The target is an acylphosphatase from Bacillota.

Target sequence: MKRYYILFEGRVQQVGFRSFVAMIAIRHQLTGTVQNLDNGMVACYLQGKQENINHTLDIILKGNQFIHVTNYRLKEVPFQKQEHKFVILY

Starting minibinder: MTLTERSIEYVRELFRLMGEEPKSIEPIPFPDGSVALIVRLEDDSVVIFFDKDGRPIEFEYLPNQ

Here is the predicted structure of the unmutated complex.
Amino acid sequence: MKRYYILFEGRVQQVGFRSFVAMIAIRHQLTGTVQNLDNGMVACYLQGKQENINHTLDIILKGNQFIHVTNYRLKEVPFQKQEHKFVILY
Amino acid sequence: MTLTERSIEYVRELFRLMGEEPKSIEPIPFPDGSVALIVRLEDDSVVIFFDKDGRPIEFEYLPNQ
Repeated sequence: MKRYYILFEGRVQQVGFRSFVAMIAIRHQLTGTVQNLDNGMVACYLQGKQENINHTLDIILKGNQFIHVTNYRLKEVPFQKQEHKFVILY
Repeated sequence: MTLTERSIEYVRELFRLMGEEPKSIEPIPFPDGSVALIVRLEDDSVVIFFDKDGRPIEFEYLPNQ
């Protein structure tokens, strides 16, 4: 079980990105959060099995006709034992 | 459209953009005016909670039993 903080750049705000991330993450049994930042980036916490995090990131990076991630950065962070859902923060 | 109808359409659009179709979408309205949608898939389910403004806020995984 791992937890990552991820910053996404690109065409990632006002294109359904937060819901896209949340649905893919929960479908891969991940928990965490996703939030638009004032600077146009999207901040995300993903927590779960490493292989499921990797699969989730692969799908996110493929995007769709509206969502285009141009760059991302991630950092491993401490595991959150009490996290059981994926939450969109507004 | 009602909040429930808007929330269902939101989920259908989300799944369409993912290239998938849910088996069913069951709305559960709450007394405070919010709604949850139980989205049934091939092997499991996802519950999506919407606030009173129709924005999705929480996603929960339900393994199929």

The structures and effects on binding described here are all computed, not measured.

The first mutant combines I48→E and P56→K, and is predicted to weaken binding severely. In the starting binder, I48 on strand 3 rests against the target's M23, and loop residue P56 against the target's I88. The mutant cannot be placed reliably on the target, plausibly because both mutations put a charge at a hydrophobic contact. The starting design remains the current lead.

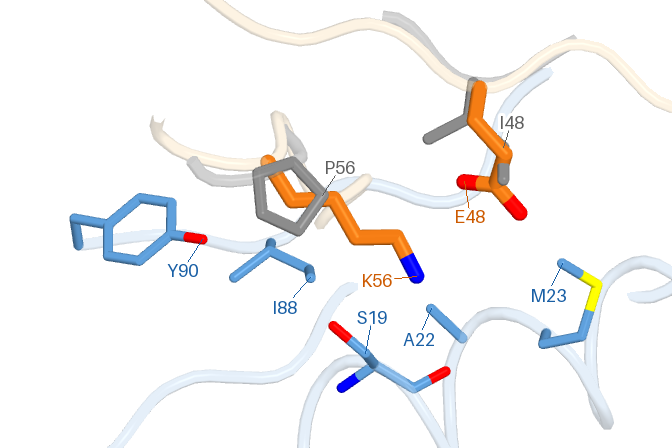
Binder mutations I48→E and P56→K overlaid on the earlier pose near target M23, I88 and Y90, with old side chains gray, new ones orange and target residues blue. Only one of the repeated predictions is pictured each time, with dashes for its possible hydrogen bonds; the text follows the consensus of the predictions, so the two can differ.

F15→Y with R55→Q underperforms badly in silico. Position 15, on helix 1, still meets target M23, and loop position 55 still meets target Y90. Elsewhere, binder L17, M18 and V46 lose their contacts with target F66, F20 and M23, respectively. That lost packing may outweigh a new hydrogen bond from binder Y61 to target Q29.

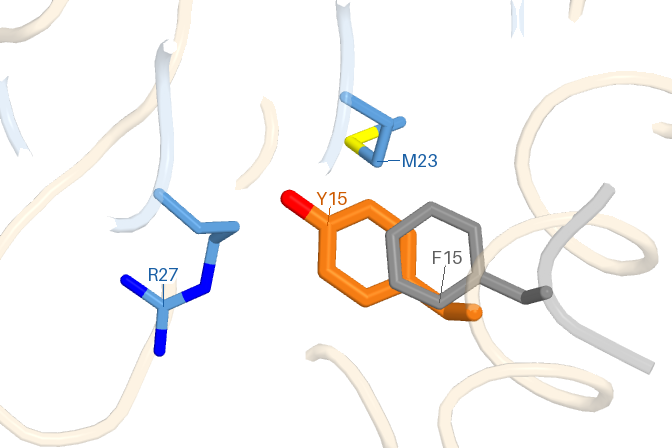
The binder's F15→Y beside target M23 and R27.

Pairing F15→L with P56→L is expected to hurt a great deal. Both leucines keep the old contacts, including the backbone hydrogen bond from position 56 to target Y90. However, the same neighboring contacts disappear as in the previous mutant, and gains that include a salt bridge from binder D44 to target R27 apparently do not compensate.

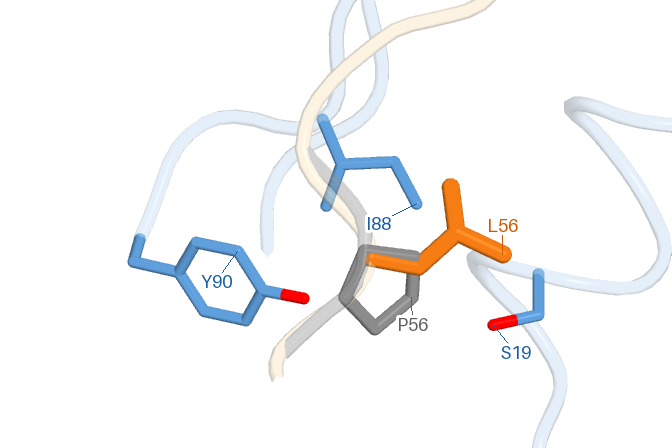
The binder's P56→L with target S19, I88 and Y90.

Next come E20→M, V46→T and F59→Y, which together are predicted to weaken binding sharply. Loop residue 20 gives up its salt bridge to target R27, and position 46 on strand 3 trades hydrophobic packing for a hydrogen bond to that arginine. On strand 4, F59 originally nestles among target A22, M23, I26 and I88. In the mutant the pose shifts, and the tyrosine hydrogen bonds to target S19 and N64, losing the backbone pairing with target F86. The new polar contacts seem a poor exchange.

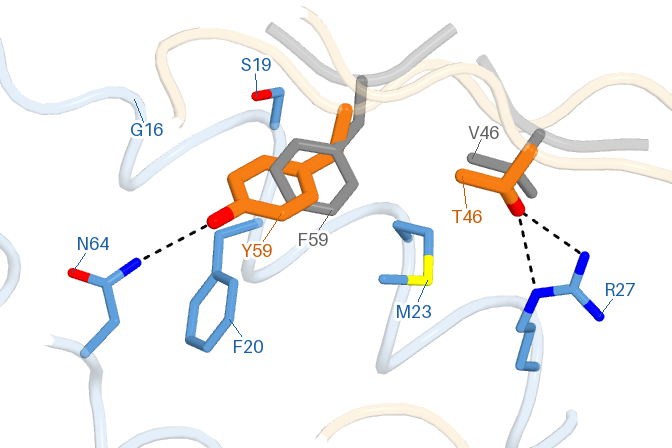
Binder V46→T and F59→Y near target S19, M23, R27 and N64, with the old binder overlaid on the new pose.

A mutant with E20→H, V46→A and F59→S falls far below the current lead in silico. No dependable pose emerges. Alanine and serine would leave much less hydrophobic surface against target M23 and I26, and histidine cannot supply the negative charge that paired with target R27.

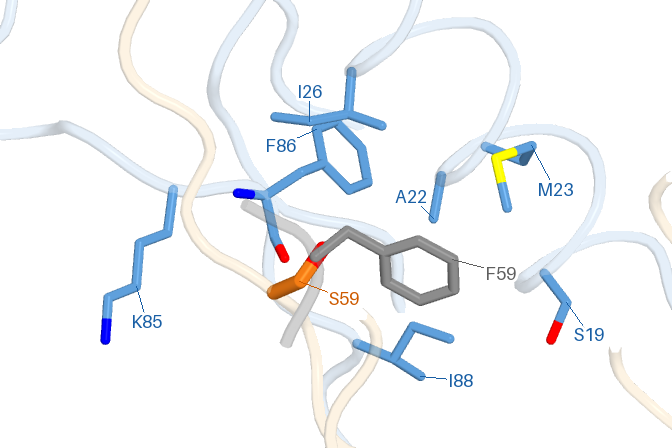
Binder F59→S, overlaid on the earlier pose among target A22, M23, I26 and I88.

F59→M plus Y61→R, both on strand 4, is expected to hurt substantially. Methionine keeps most of the phenylalanine's contacts but no longer reaches target I88, while arginine lies against target I26 and Q29 as the tyrosine did. The cost could come from losing the broad ring, from placing a charge beside an isoleucine, or both.

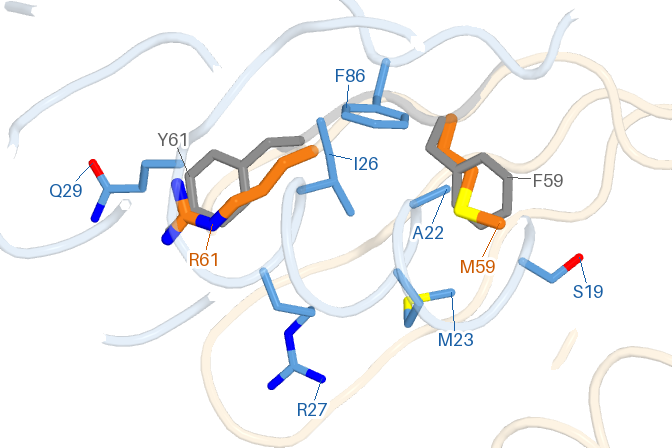
Binder F59→M and Y61→R with target A22, M23, I26 and Q29.

With Y10→L, F15→Y and R55→L, predicted binding is essentially unchanged, so the current lead stays. Position 10 on helix 1 loses its hydrogen bond and packing with target S19, while the other two keep their partners. Added packing on target R27 and K85 may offset the losses. F15→Y also appeared in a much poorer mutant, so its companions evidently matter.

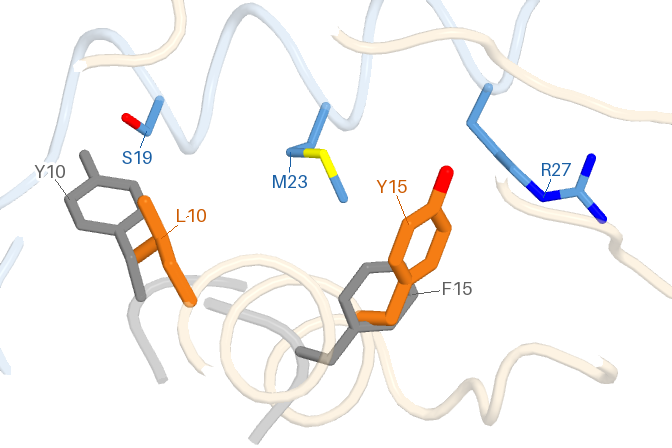
Binder Y10→L and F15→Y near target S19, M23 and R27.

The combination of E20→V, R55→F and E60→R underperforms by a wide margin in silico. Binder F55 still lies against target Y90, but valine cannot keep the salt bridge to target R27. On strand 4, R60 puts a positive charge near target K85, which the glutamate only grazed. Both charge changes look ill suited to these basic residues.

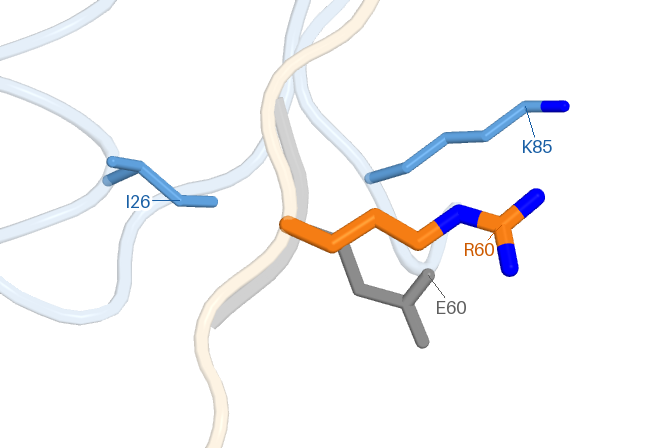
The binder's E60→R beside target I26 and K85.

Much weaker binding is predicted for E20→K with E60→D. Lysine turns the attraction to target R27 into a likely repulsion. The shorter aspartate keeps its charge and stays at the fringe of the interface, so the charge reversal is the likelier cause, although it is not tested alone.

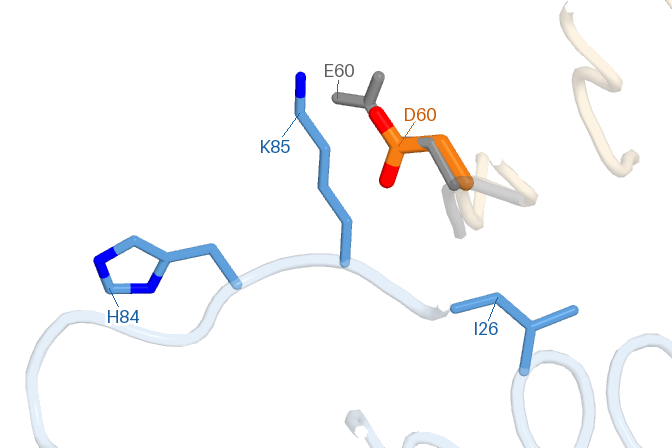
The binder's E60→D with target I26, H84 and K85.

F15→M, M18→Y and Y61→D together are expected to hurt severely. The complex is too uncertain for its contacts to be read. In the current lead, M18 on helix 1 fits against target F20 and M23, where a rigid ring may not fit, and aspartate at 61 would be a poor partner for target I26.

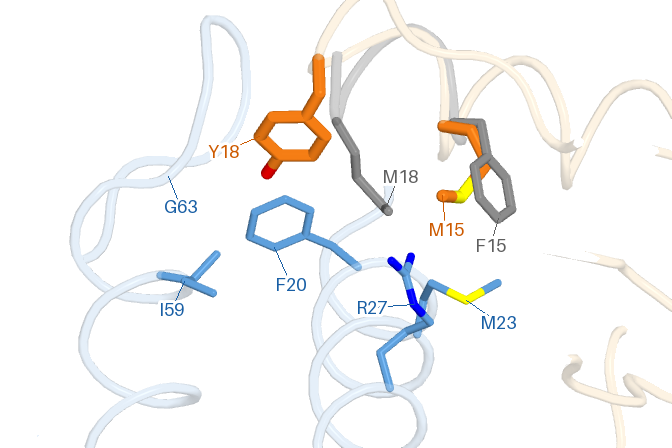
Binder F15→M and M18→Y, overlaid on the earlier pose near target F20, M23 and R27.

The mutant carrying L17→I, E20→A and P56→A greatly underperforms in silico. Position 17 on helix 1 loses target F66, and position 20 loses its salt bridge to target R27. A56 retains the backbone hydrogen bond to target Y90 but not the packing against target I88. Any of these losses could contribute.

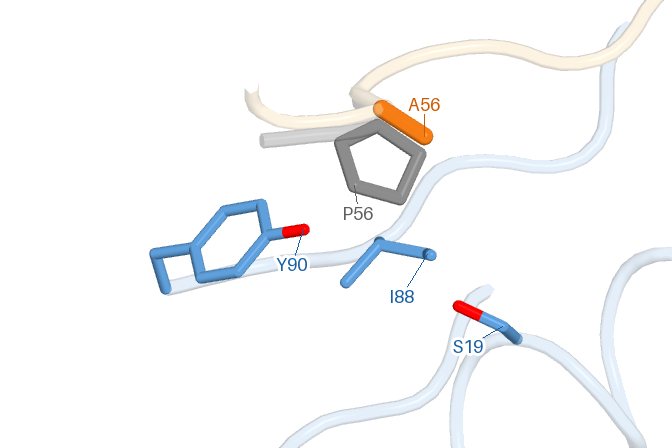
The binder's P56→A near target I88 and Y90.

Y10→H with L17→M is predicted to strengthen binding, and this mutant becomes the current lead. Histidine preserves the hydrogen bond to target S19. Where leucine touched target F66, the longer, flexible methionine reaches target G16, F20 and I67. Binder L14 and M18 also pick up target F20 and I24, respectively, although binder I48 loses target M23. A better seated helix 1 is a reasonable explanation, with the credit belonging to the pair.

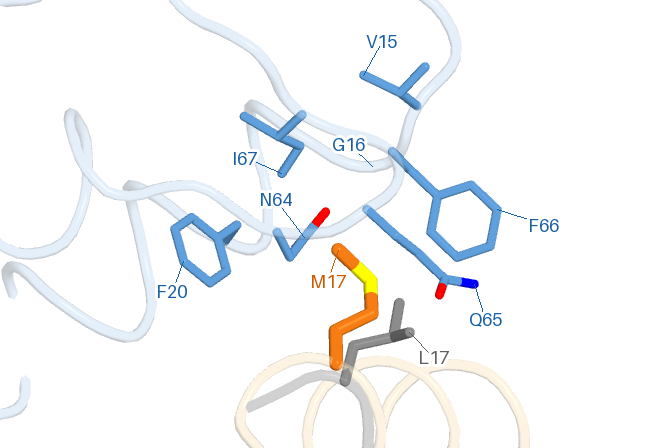
The binder's L17→M among target G16, F20, F66 and I67.

On that new background, P56→R, F59→L and Y61→F are expected to hurt greatly. No reliable binding mode is found. Binder P56 and F59 both pack against target I88, so replacing them together may undermine that part of the interface.

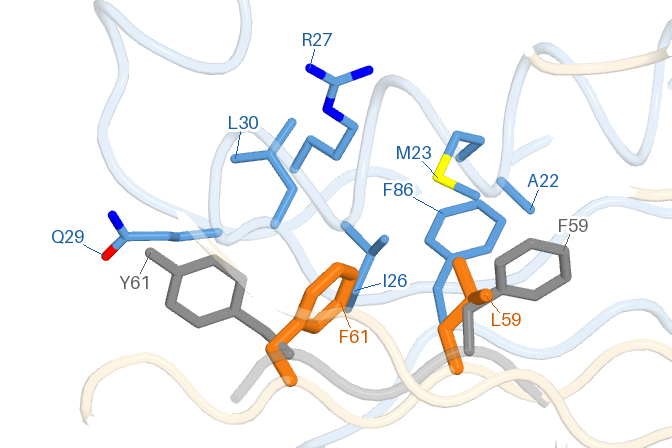
Binder F59→L and Y61→F, overlaid on the earlier pose near target M23, I26, Q29 and F86.

R55→I with F59→I is predicted to weaken binding drastically, and again the pose is uncertain. The original residues contact target Y90 and the patch around target M23, respectively. Isoleucine is hydrophobic, but its branched shape may be a poor substitute for the flat ring at 59.

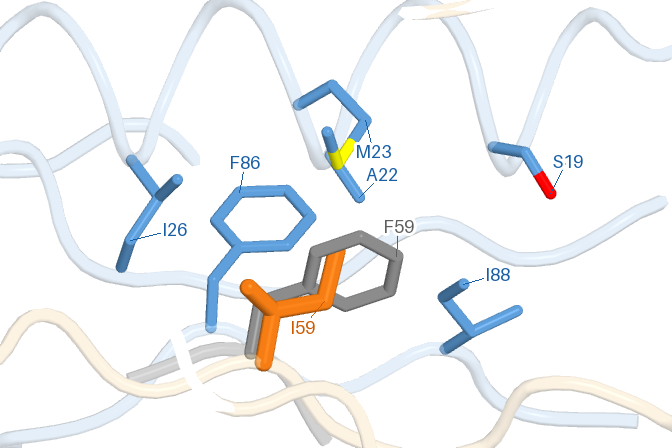
The binder's F59→I with target A22, M23, I26 and I88.

L14→I and F15→D underperform in silico, though less dramatically. Position 14 on helix 1 keeps target S19 and M23 but loses target F20, and the aspartate hardly reaches target M23. Binder M17 also loses target I67, suggesting a looser fit along the helix.

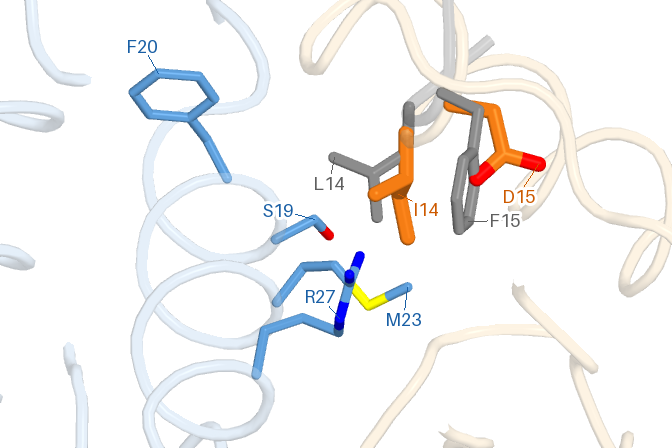
Binder L14→I and F15→D beside target S19, F20 and M23.

Combining L3→V, I57→V and Y61→L is expected to help, and all three pass into the current lead. Position 3 makes no stable target contact before or after. On strand 4, V57 keeps the backbone pairing with target I88 and the packing on target Y90, while L61 keeps target I26 but drops target Q29. Binder F59 gains a contact with target S19, but these small changes do not clearly explain the improvement.

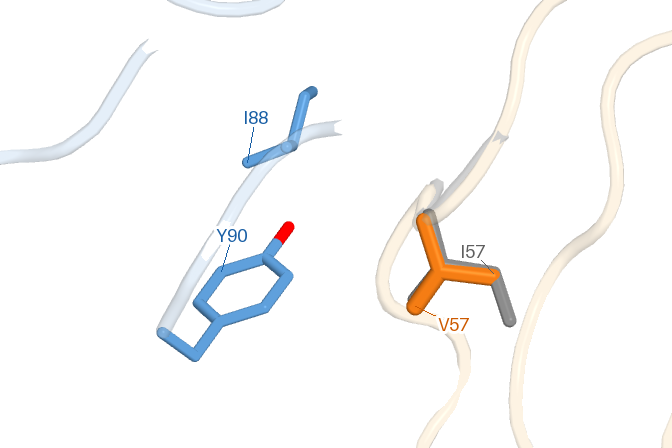
The binder's I57→V next to target I88 and Y90.

For M18→E, L41→Y and F59→Y, the prediction is much weaker binding. Loop residue 41 adds target M23 to its contact with target R27, and Y59 this time keeps most of the phenylalanine's contacts. Glutamate at 18, however, loses target M23 and sets a charge against target F20, which binder L14 and M17 no longer touch. Disruption of that hydrophobic patch is a plausible cause.

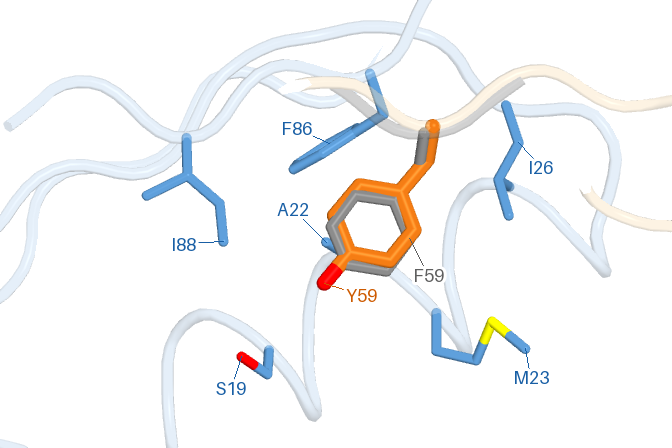
The binder's F59→Y among target A22, M23, I26, F86 and I88.

A mutant with T2→S, F15→L and F30→R outperforms the current lead in silico and replaces it. Positions 2 and 30 have no persistent target contact, and L15 only brushes target M23, where phenylalanine packed. Binder D44 and V46 now lie against target R27, with D44 forming a salt bridge. That may help, but the same bridge appears in several poor mutants, as does F15→L in one, so the explanation is incomplete.

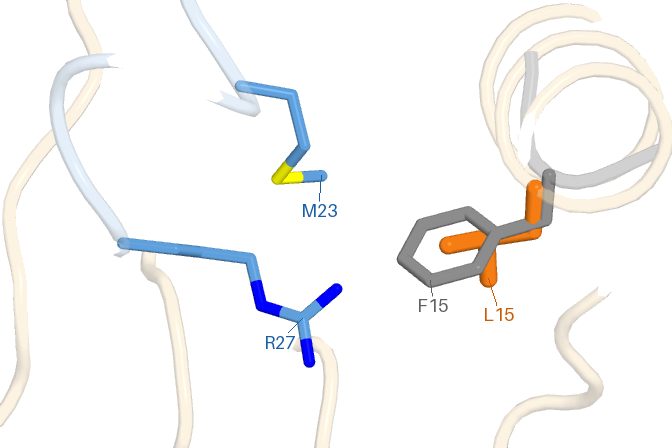
The binder's F15→L near target M23 and R27.

That mutant is the best overall, carrying T2→S, L3→V, Y10→H, F15→L, L17→M, F30→R, I57→V and Y61→L. Its interface is modelled with confidence, and it is predicted to bind far better than the starting design.

Final sequence: MSVTERSIEHVRELLRMMGEEPKSIEPIPRPDGSVALIVRLEDDSVVIFFDKDGRPVEFELLPNQ

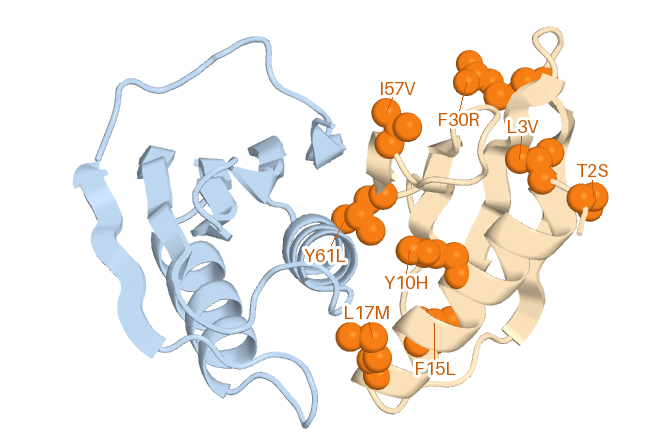
The final complex, with the target pale blue, the binder pale orange and side chains that differ from the start as orange spheres.

The predictions favor a binder that covers the target's hydrophobic helix face and pairs with its strand at F86 and I88. Because mutations always came in groups, preferences at single positions are inferences. On binder helix 1, the favored set is L14, M17 and M18 around target F20 and M23, with histidine at 10 hydrogen bonding to target S19. Binder V46 and L61 cover target I26. Binder positions 57 and 59 supply the backbone pairing, with P56 against target I88 and the F59 ring spanning helix and strand. Around this core, acidic side chains are favored: binder E20 and D44 for target R27, and binder E58 and E60 for target K85.

On the binder, the predictions argue against replacing E20, P56 or F59, since every mutant that does so fares far worse, even with tyrosine at 59. They also disfavor charges at hydrophobic positions 15, 18, 48 and 61, and positive residues facing target R27 or K85. Binder positions 10, 15, 17, 57 and 61 leave more room for change, with neutral side chains accepted at each.